# Side chains at the interface of a fructose transporter minibinder

The target was fructose PTS transporter subunit IIA from Lachnospiraceae.

Target sequence: MLPMINRNCMIRENEPLNKAEIIEKMVNVFHTEGYLNDRDLFHKDILAREEVFSTYIGYGIGLPHGKSDAVKDAGIAVAKLKHPVTWNEASGESVDLILMIAVKAGEGNDLHLQVISKLSRLLMHEDFRDQLKNGDLDELHAVLTEKLS

Starting minibinder: MSSSDSEELEYLKRLFEAAKDMRKDLIEEIKKFIKILAEDGDDEDDEDREEIAELIRILYTEYQPVNDKYEKLEKKLSQ

Predicted structure:
């Protein structure tokens, strides 16, 4: 069983992308690392959830998630973006950090909410915000593994 | 019969099932934390209680637009 937080699922994106492009890139990362049984199905499922409501937890952080039969192992993929991406056109909210959550349908179906709840509480604290804002990917892997595992 | 109409209907159904599941998950999470607040009458950590209260507010701000989308899709699919 693959780890929920895998350094190989963490990327730094230096090119300006739109929301659809970065979501697809992160879905491909999950697939390459063996988290998905069906890449196209997961992609459709996560796009549907984002169309219902784009999950933004503040501080430039987006939490797109897919609860899907296409998920083999639950996981969190991370993208740190040099160029912020508009996450909600109506509100104008933009993100420079994305945590994409893959959750198996029917099993552990509240994993994304556990992550959102934990992150929301942690983000109330300035030192945690500084770690996420200023850390490199190795540092993000370490802090997310400590706080979300 | 039009394959474009069939694809649109399947898309709307996928979107409705996503909204339905998100709505269910959010209300259950909100209820969970409300129950935690209600049952911890002798809780010594007032900061934890305030954090849980704020978390409930955050979850509800997501619940509202999800529920609105769910209701609109339900009406559209029920004709």
């Amino acid at each position: 069983m693959l780890p929920m937080i895998n350094r190989n699922c963490m990327i730094r994106e230096n090119e300006p992308l739109n929301k659809a492009e970065i979501i697809e890139k992160m879905v491909n990362v999950f697939h390459t690392e063996g988290y998905l049984n069906d890449r196209d199905l997961f992609h459709k499922d996560i796009l549907a959830r984002e169309e219902v409501f784009s999950t933004y937890i503040g501080y430039g952080i987006g939490l797109p998630h897919g609860k899907s039969d296409a998920v083999k192992d639950a996981g969190i993929a991370v993208a740190k973006l040099k160029h912020p991406v508009t996450w909600n056109e109506a509100s104008g909210e933009s993100v420079d950090l994305i945590l994409m959550i893959a959750v198996k349908a029917g099993e552990g179906n509240d994993l994304h909410l556990q992550v959102i709840s934990k992150l929301s509480r942690l983000l109330m604290h300035e030192d945690f915000r500084d770690q996420l804002k200023n850390g490199d990917l190795d540092e993000l892997h370490a802090v997310l593994t400590e706080k979300l595992s | 019969m039009s394959s474009s109409d069939s694809e649109e209907l399947e898309y709307l159904k996928r979107l409705f099932e996503a909204a339905k599941d998100m709505r269910k998950d959010l209300i259950e999470e909100i209820k969970k934390f409300i129950k935690i607040l209600a049952e911890d009458g002798d809780d010594e950590d007032d900061e934890d209680r305030e954090e849980i209260a704020e978390l409930i507010r955050i979850l509800y701000t997501e619940y509202q637009p999800v529920n609105d989308k769910y209701e609109k899709l339900e009406k559209k699919l029920s004709q």

All structures and all effects of sequence changes were inferred from a prediction model, not measured.

## Margins and charged contacts

We began with asparagine in place of Leu26 and valine in place of Ile52. After these replacements, the binder was predicted to bind far more loosely than its parent, the best design so far. The model could not place it reliably. Leu26 had made no consistent target contact and Ile52 only grazed target Arg121, so the damage may have been to the binder's own packing.

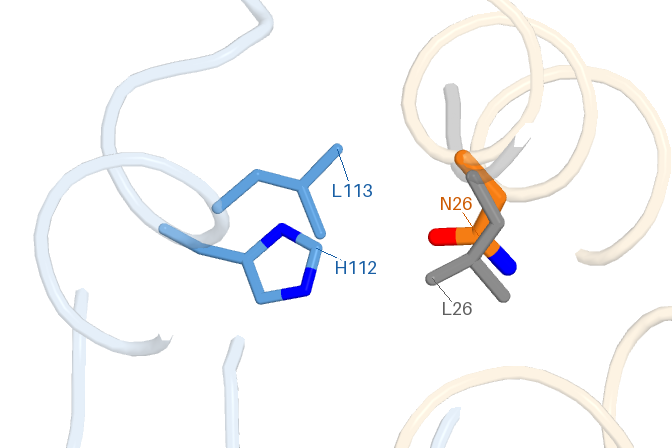
Asparagine in place of Leu26, overlaid on the parent's pose near target His112 and Leu113, with the old side chain gray, the new one orange and target residues blue. Each close-up shows one of several predicted models, with close polar atoms joined by dashes; the description keeps to bonds found in a majority of the models.

Given phenylalanine in place of Ile52 and isoleucine in place of Val66, the model expected greatly diminished binding. Again the pose was uncertain. Binder Val66 had rested against target Val52 and Phe53, and both new side chains were larger, so crowding at either position was plausible.

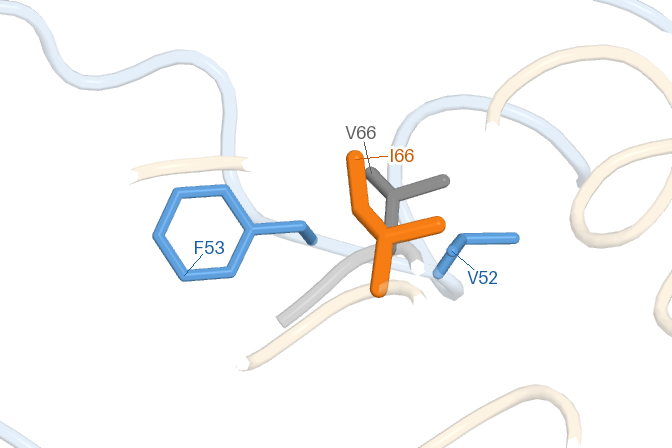
Isoleucine in place of Val66, with target Val52 and Phe53.

The predicted effect of glutamate in place of Asp21 and glycine in place of Asp48 was a large reduction in binding. Asp21 had paired with target Arg49 and Lys67, whereas the longer glutamate kept only Arg49. Glycine gave up the salt bridge to target Arg121, and binder Tyr11 lost its hydrogen bond to target Glu51.

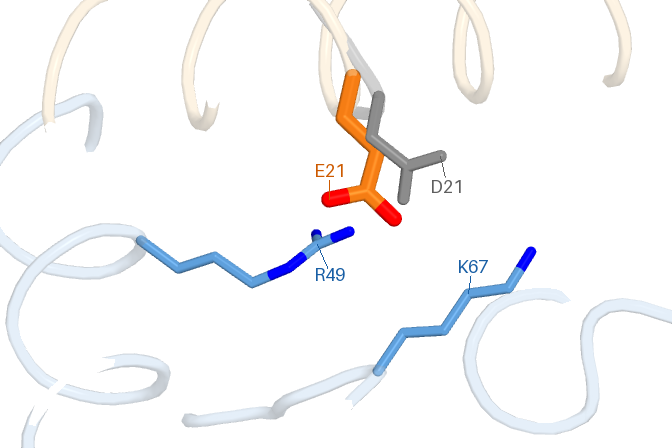
Glutamate in place of Asp21, with target Arg49 and Lys67.

With phenylalanine in place of Arg14 and isoleucine in place of Lys69, the binder was predicted to bind much more loosely. Arg14 had lain against target Lys44 and Ala48 and paired with Asp45, while Lys69 leaned on target Val52. Both replacements removed a charge, but without a trustworthy pose neither could be singled out.

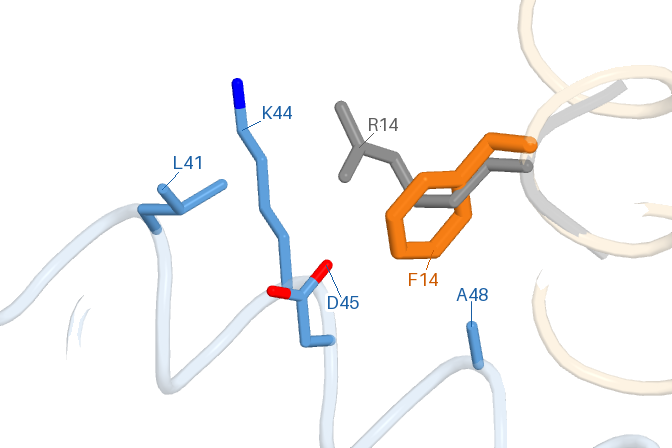
Phenylalanine in place of Arg14, overlaid on the parent's pose beside target Lys44, Asp45 and Ala48.

Given tyrosine in place of Arg14 and glutamine in place of Ile52, the model expected sharply diminished binding. Tyrosine traded the salt bridge for hydrogen bonds to target Asp45 and the nearby backbone, while Gln52 still only brushed target Arg121. Elsewhere, binder Ala18 came away from target Ala48 and Arg49, and binder Asp25 from target Leu113.

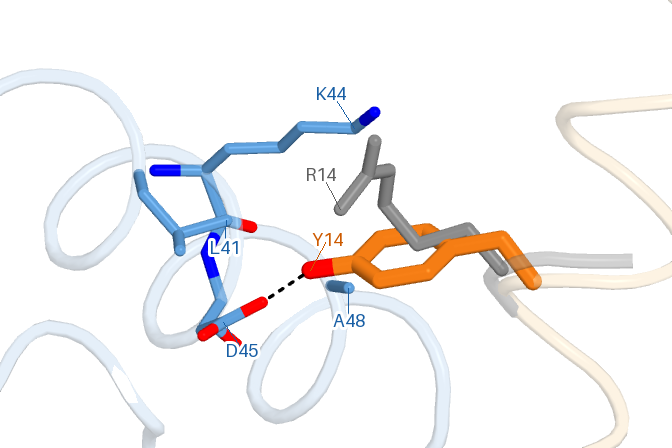
Tyrosine in place of Arg14, with target Lys44, Asp45 and Ala48.

## Around target Arg121 and Phe53

Asparagine in place of Asp48, with aspartate in place of the binder's Glu51, brought a predicted reduction in binding. Both original residues had formed salt bridges with target Arg121. Neutral Asn48 offered only a hydrogen bond, and the shorter Asp51 kept target Met124 and His125 but lost the arginine. New packing nearby apparently did not repay the lost charge pairing.

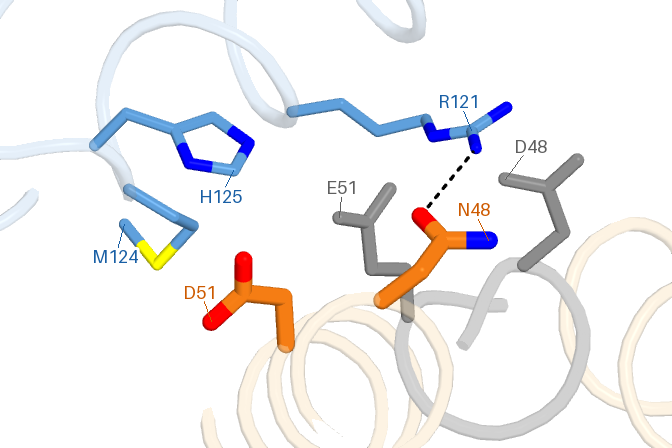
Aspartate in place of binder Glu51 and asparagine in place of Asp48, with target Arg121, Met124 and His125.

After we put asparagine in place of Leu15 and tyrosine in place of Leu55, the binder was expected to bind far more loosely. No dependable pose emerged. Leu15 had covered target Ala48 and Glu51, and Leu55 had met target Ser117 and Arg121. A polar amide or a bulky ring could each have spoiled such a fit.

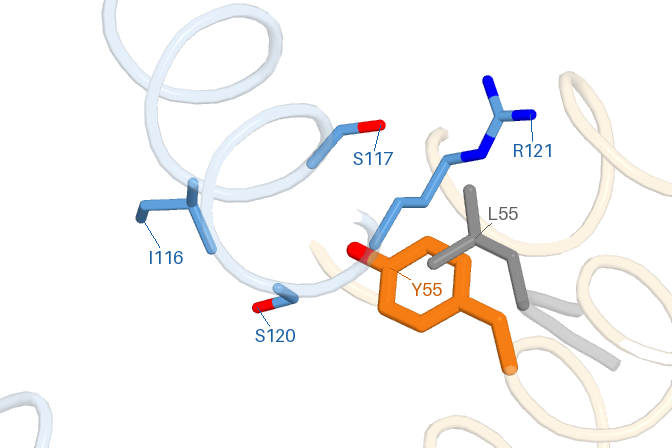
Tyrosine in place of Leu55, with target Ile116, Ser117, Ser120 and Arg121.

Given glutamate in place of Asp48 and glutamine in place of Pro65, the model expected improved binding. Glu48 preserved the salt bridge to target Arg121, and Gln65 still lay against target Phe53, though binder Tyr11 lost its hydrogen bond. The contacts explained little; perhaps removing proline steadied the second helix, or glutamate reached more comfortably. This variant became the parent.

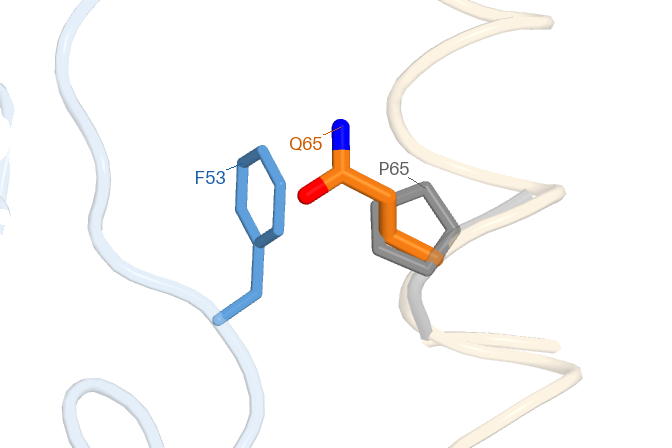
Glutamine in place of Pro65, with target Phe53.

The predicted effect of methionine in place of Leu59 and leucine in place of Glu62, judged against this new parent, was a large reduction. Leucine touched target Phe53 as glutamate had, and methionine lost a faint contact with target Ser117. A salt bridge between binder Lys24 and target Glu107 also vanished, but these changes hardly explained so steep a fall.

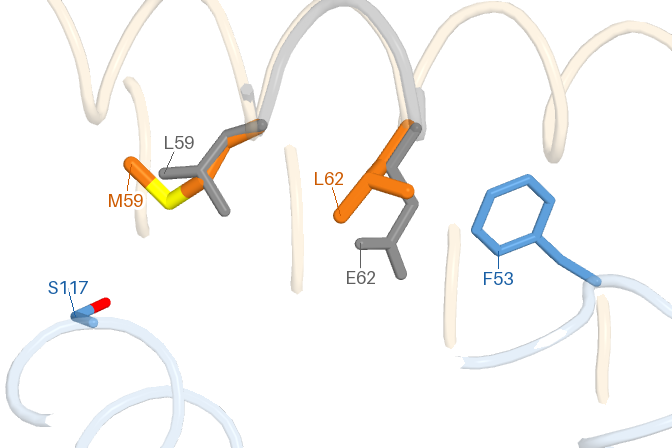
Leucine in place of Glu62 and methionine in place of Leu59, with target Phe53 and Ser117.

With arginine in place of Tyr11 and tyrosine in place of Phe33, the binder was predicted to bind about as before. Arg11 turned a glancing contact with target Glu51 into a salt bridge, but binder Arg14 lost its own with target Asp45, perhaps cancelling the gain. Tyr33 kept a ring against target Ser117. The parent stayed.

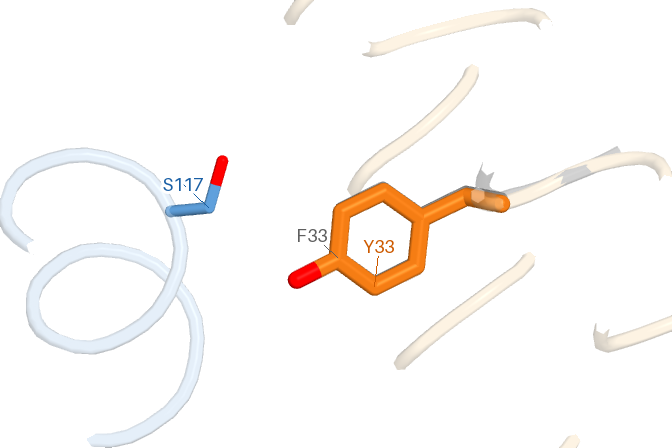
Tyrosine in place of Phe33, with target Ser117.

Given lysine in place of Phe33 and leucine in place of Gln65, the model expected diminished binding. Lysine scarcely reached target Ser117, where the ring had sat, and may have been unwelcome so near target Arg121. Leu65 maintained contact with target Phe53, while binder Lys24 again lost its salt bridge.

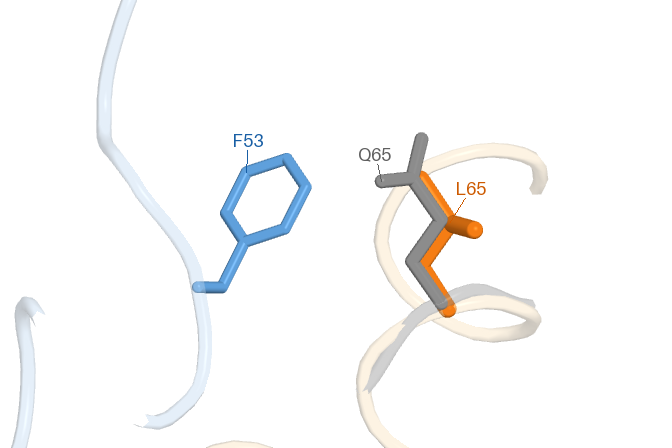
Leucine in place of Gln65, with target Phe53.

## The target helix from His112 to Met124

Histidine in place of Lys32, with tyrosine in place of Leu73, brought a predicted improvement in binding. Lys32 had only skimmed target Gln114, whereas histidine settled against target Leu113. Tyr73 came within light reach of target Glu51 and Val52, which leucine had not steadily touched.

The neighbors rearranged too. Binder Asp21 and Lys24 lost their salt bridges, Asp25 picked up target Arg49 and His112, and Leu55 gained target Ser120. Closer packing may have outweighed the losses, though neither replacement was tested alone. Both were carried forward in the new parent.

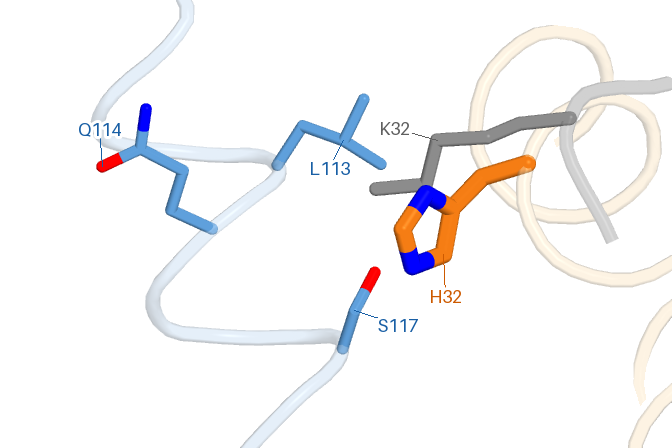
Histidine in place of Lys32, with target Leu113, Gln114 and Ser117.

After we put aspartate in place of Glu54 and valine in place of Leu55, the binder was predicted to bind more loosely. Both side chains were shorter. Asp54 retained only a trace of the contact with target Met124, and Val55 kept that methionine but lost target Ser120 and Arg121. This patch seemed to need the extra reach.

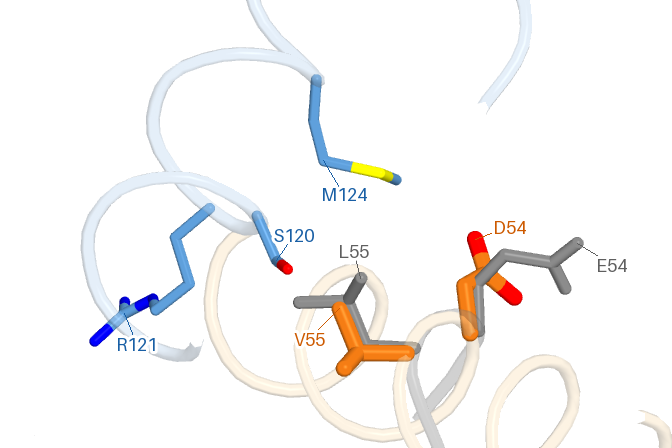
Valine in place of Leu55 and aspartate in place of Glu54, with target Ser120, Arg121 and Met124.

Given tryptophan in place of Glu29 and valine in place of Ile36, the model expected greatly diminished binding. Yet tryptophan extended the contact with target Leu113 to His65 and Ile116, and Val36 grazed target Arg121 as before. The contacts gave no clear cause, and a broader footprint was evidently no guarantee.

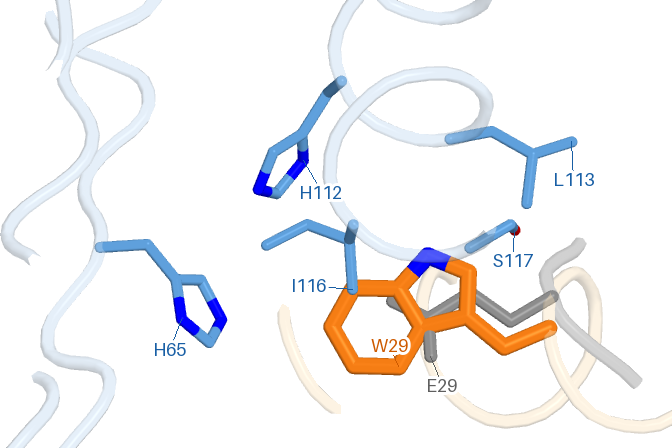
Tryptophan in place of Glu29, with target His65, Leu113 and Ile116.

The predicted effect of glutamate in place of Lys13 and methionine in place of Ile52 was neutral, so the parent stayed. Position 13 had no regular target partner with either charge. Methionine, flexible and nonpolar, kept the same marginal contact with target Arg121.

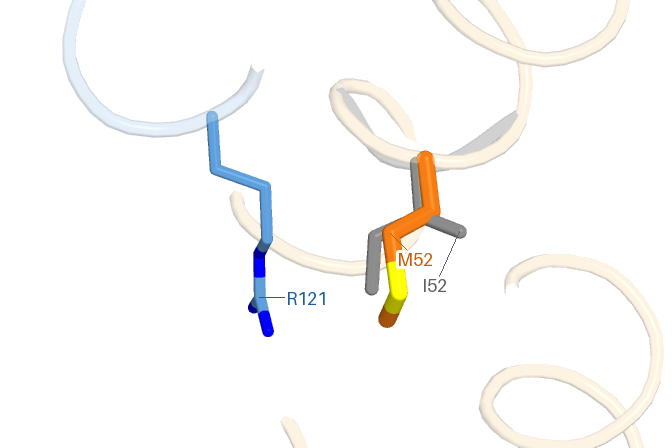
Methionine in place of Ile52, with target Arg121.

## Around target Asp45 and Phe53

With tyrosine in place of Arg14 and methionine in place of Ile52, the binder was expected to bind much as before. Tyrosine removed a positive charge beside target Lys44 and hydrogen-bonded to Asp45. Met52 pressed against target Arg121 and binder Tyr11 regained target Glu51, but binder Ala18 lost its packing. The parent stayed. This cast suspicion on Gln52 in the earlier tyrosine variant, although the parents differed.

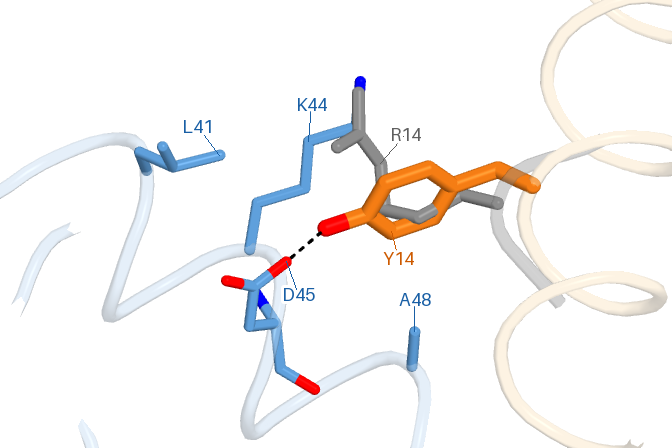
Tyrosine in place of Arg14, beside target Lys44, Asp45 and Ala48.

Given asparagine in place of both Leu59 and Glu62, the model expected essentially unaltered binding. Position 59 remained out of steady contact, and Asn62 still met target Phe53, suggesting that this contact needed no negative charge. Neither replacement was kept.

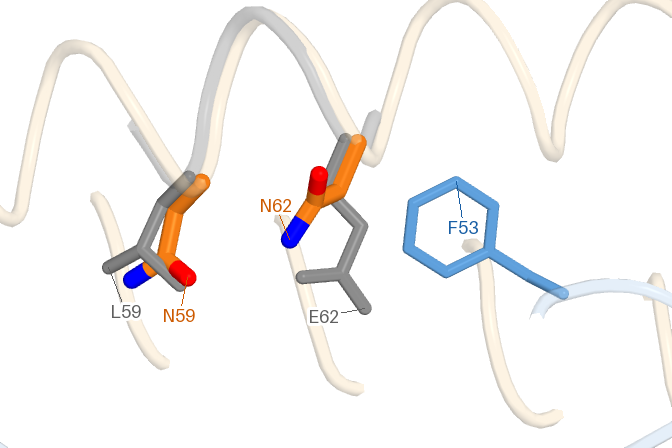
Asparagine in place of Glu62 and Leu59, with target Phe53.

The predicted effect of tyrosine in place of Arg14 and asparagine in place of Glu62 was likewise neutral. Tyrosine again bonded to target Asp45, and asparagine stayed against target Phe53. Binder Tyr11 gained contact while Ala18 and Val66 lost some of theirs, apparently an even trade. The parent was retained.

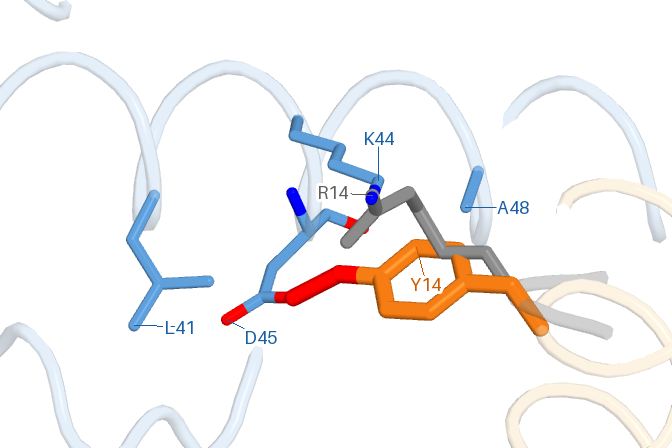
Tyrosine in place of Arg14, with target Leu41, Lys44, Asp45 and Ala48.

## The whole interface

The best design carried His32, Glu48, Gln65 and Tyr73. It had a confidently modelled interface and was predicted to bind far better than the start.

Final minibinder: MSSSDSEELEYLKRLFEAAKDMRKDLIEEIKHFIKILAEDGDDEDDEEREEIAELIRILYTEYQQVNDKYEKYEKKLSQ

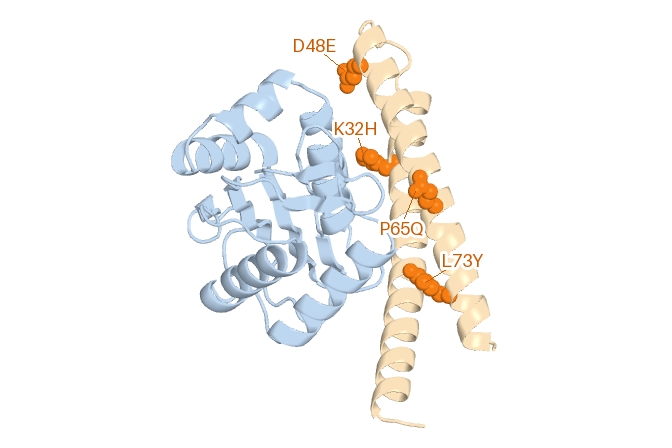
The final complex, with the target pale blue, the binder pale orange and the replaced side chains as orange spheres.

So what did this target want? The predictions favored a binder whose helices covered two patches. At the first, binder Leu15, Ala18, Ala19, Met22 and Val66 laid small or aliphatic side chains over target Ala48, Arg49, Val52 and Phe53, while acidic Asp25 paired with target Arg49 and Lys67. Polar residues at binder positions 62 and 65 suited the edge of target Phe53, and position 14 accepted arginine or tyrosine.

At the second, they favored an acid at binder position 48 for target Arg121, leucine at 55 for Ser120, Arg121 and Met124, and full-length glutamates at 51 and 54. The best design also set a histidine at 32 against target Leu113 and an aromatic ring at 33 against target Ser117.

The predictions disfavored removing the charge at 48, shortening the side chains facing target Met124, and placing bulky rings at 29 or 55. At position 52, only isoleucine and methionine appeared in variants that held up. Because every replacement came paired with another, these preferences remain inferences.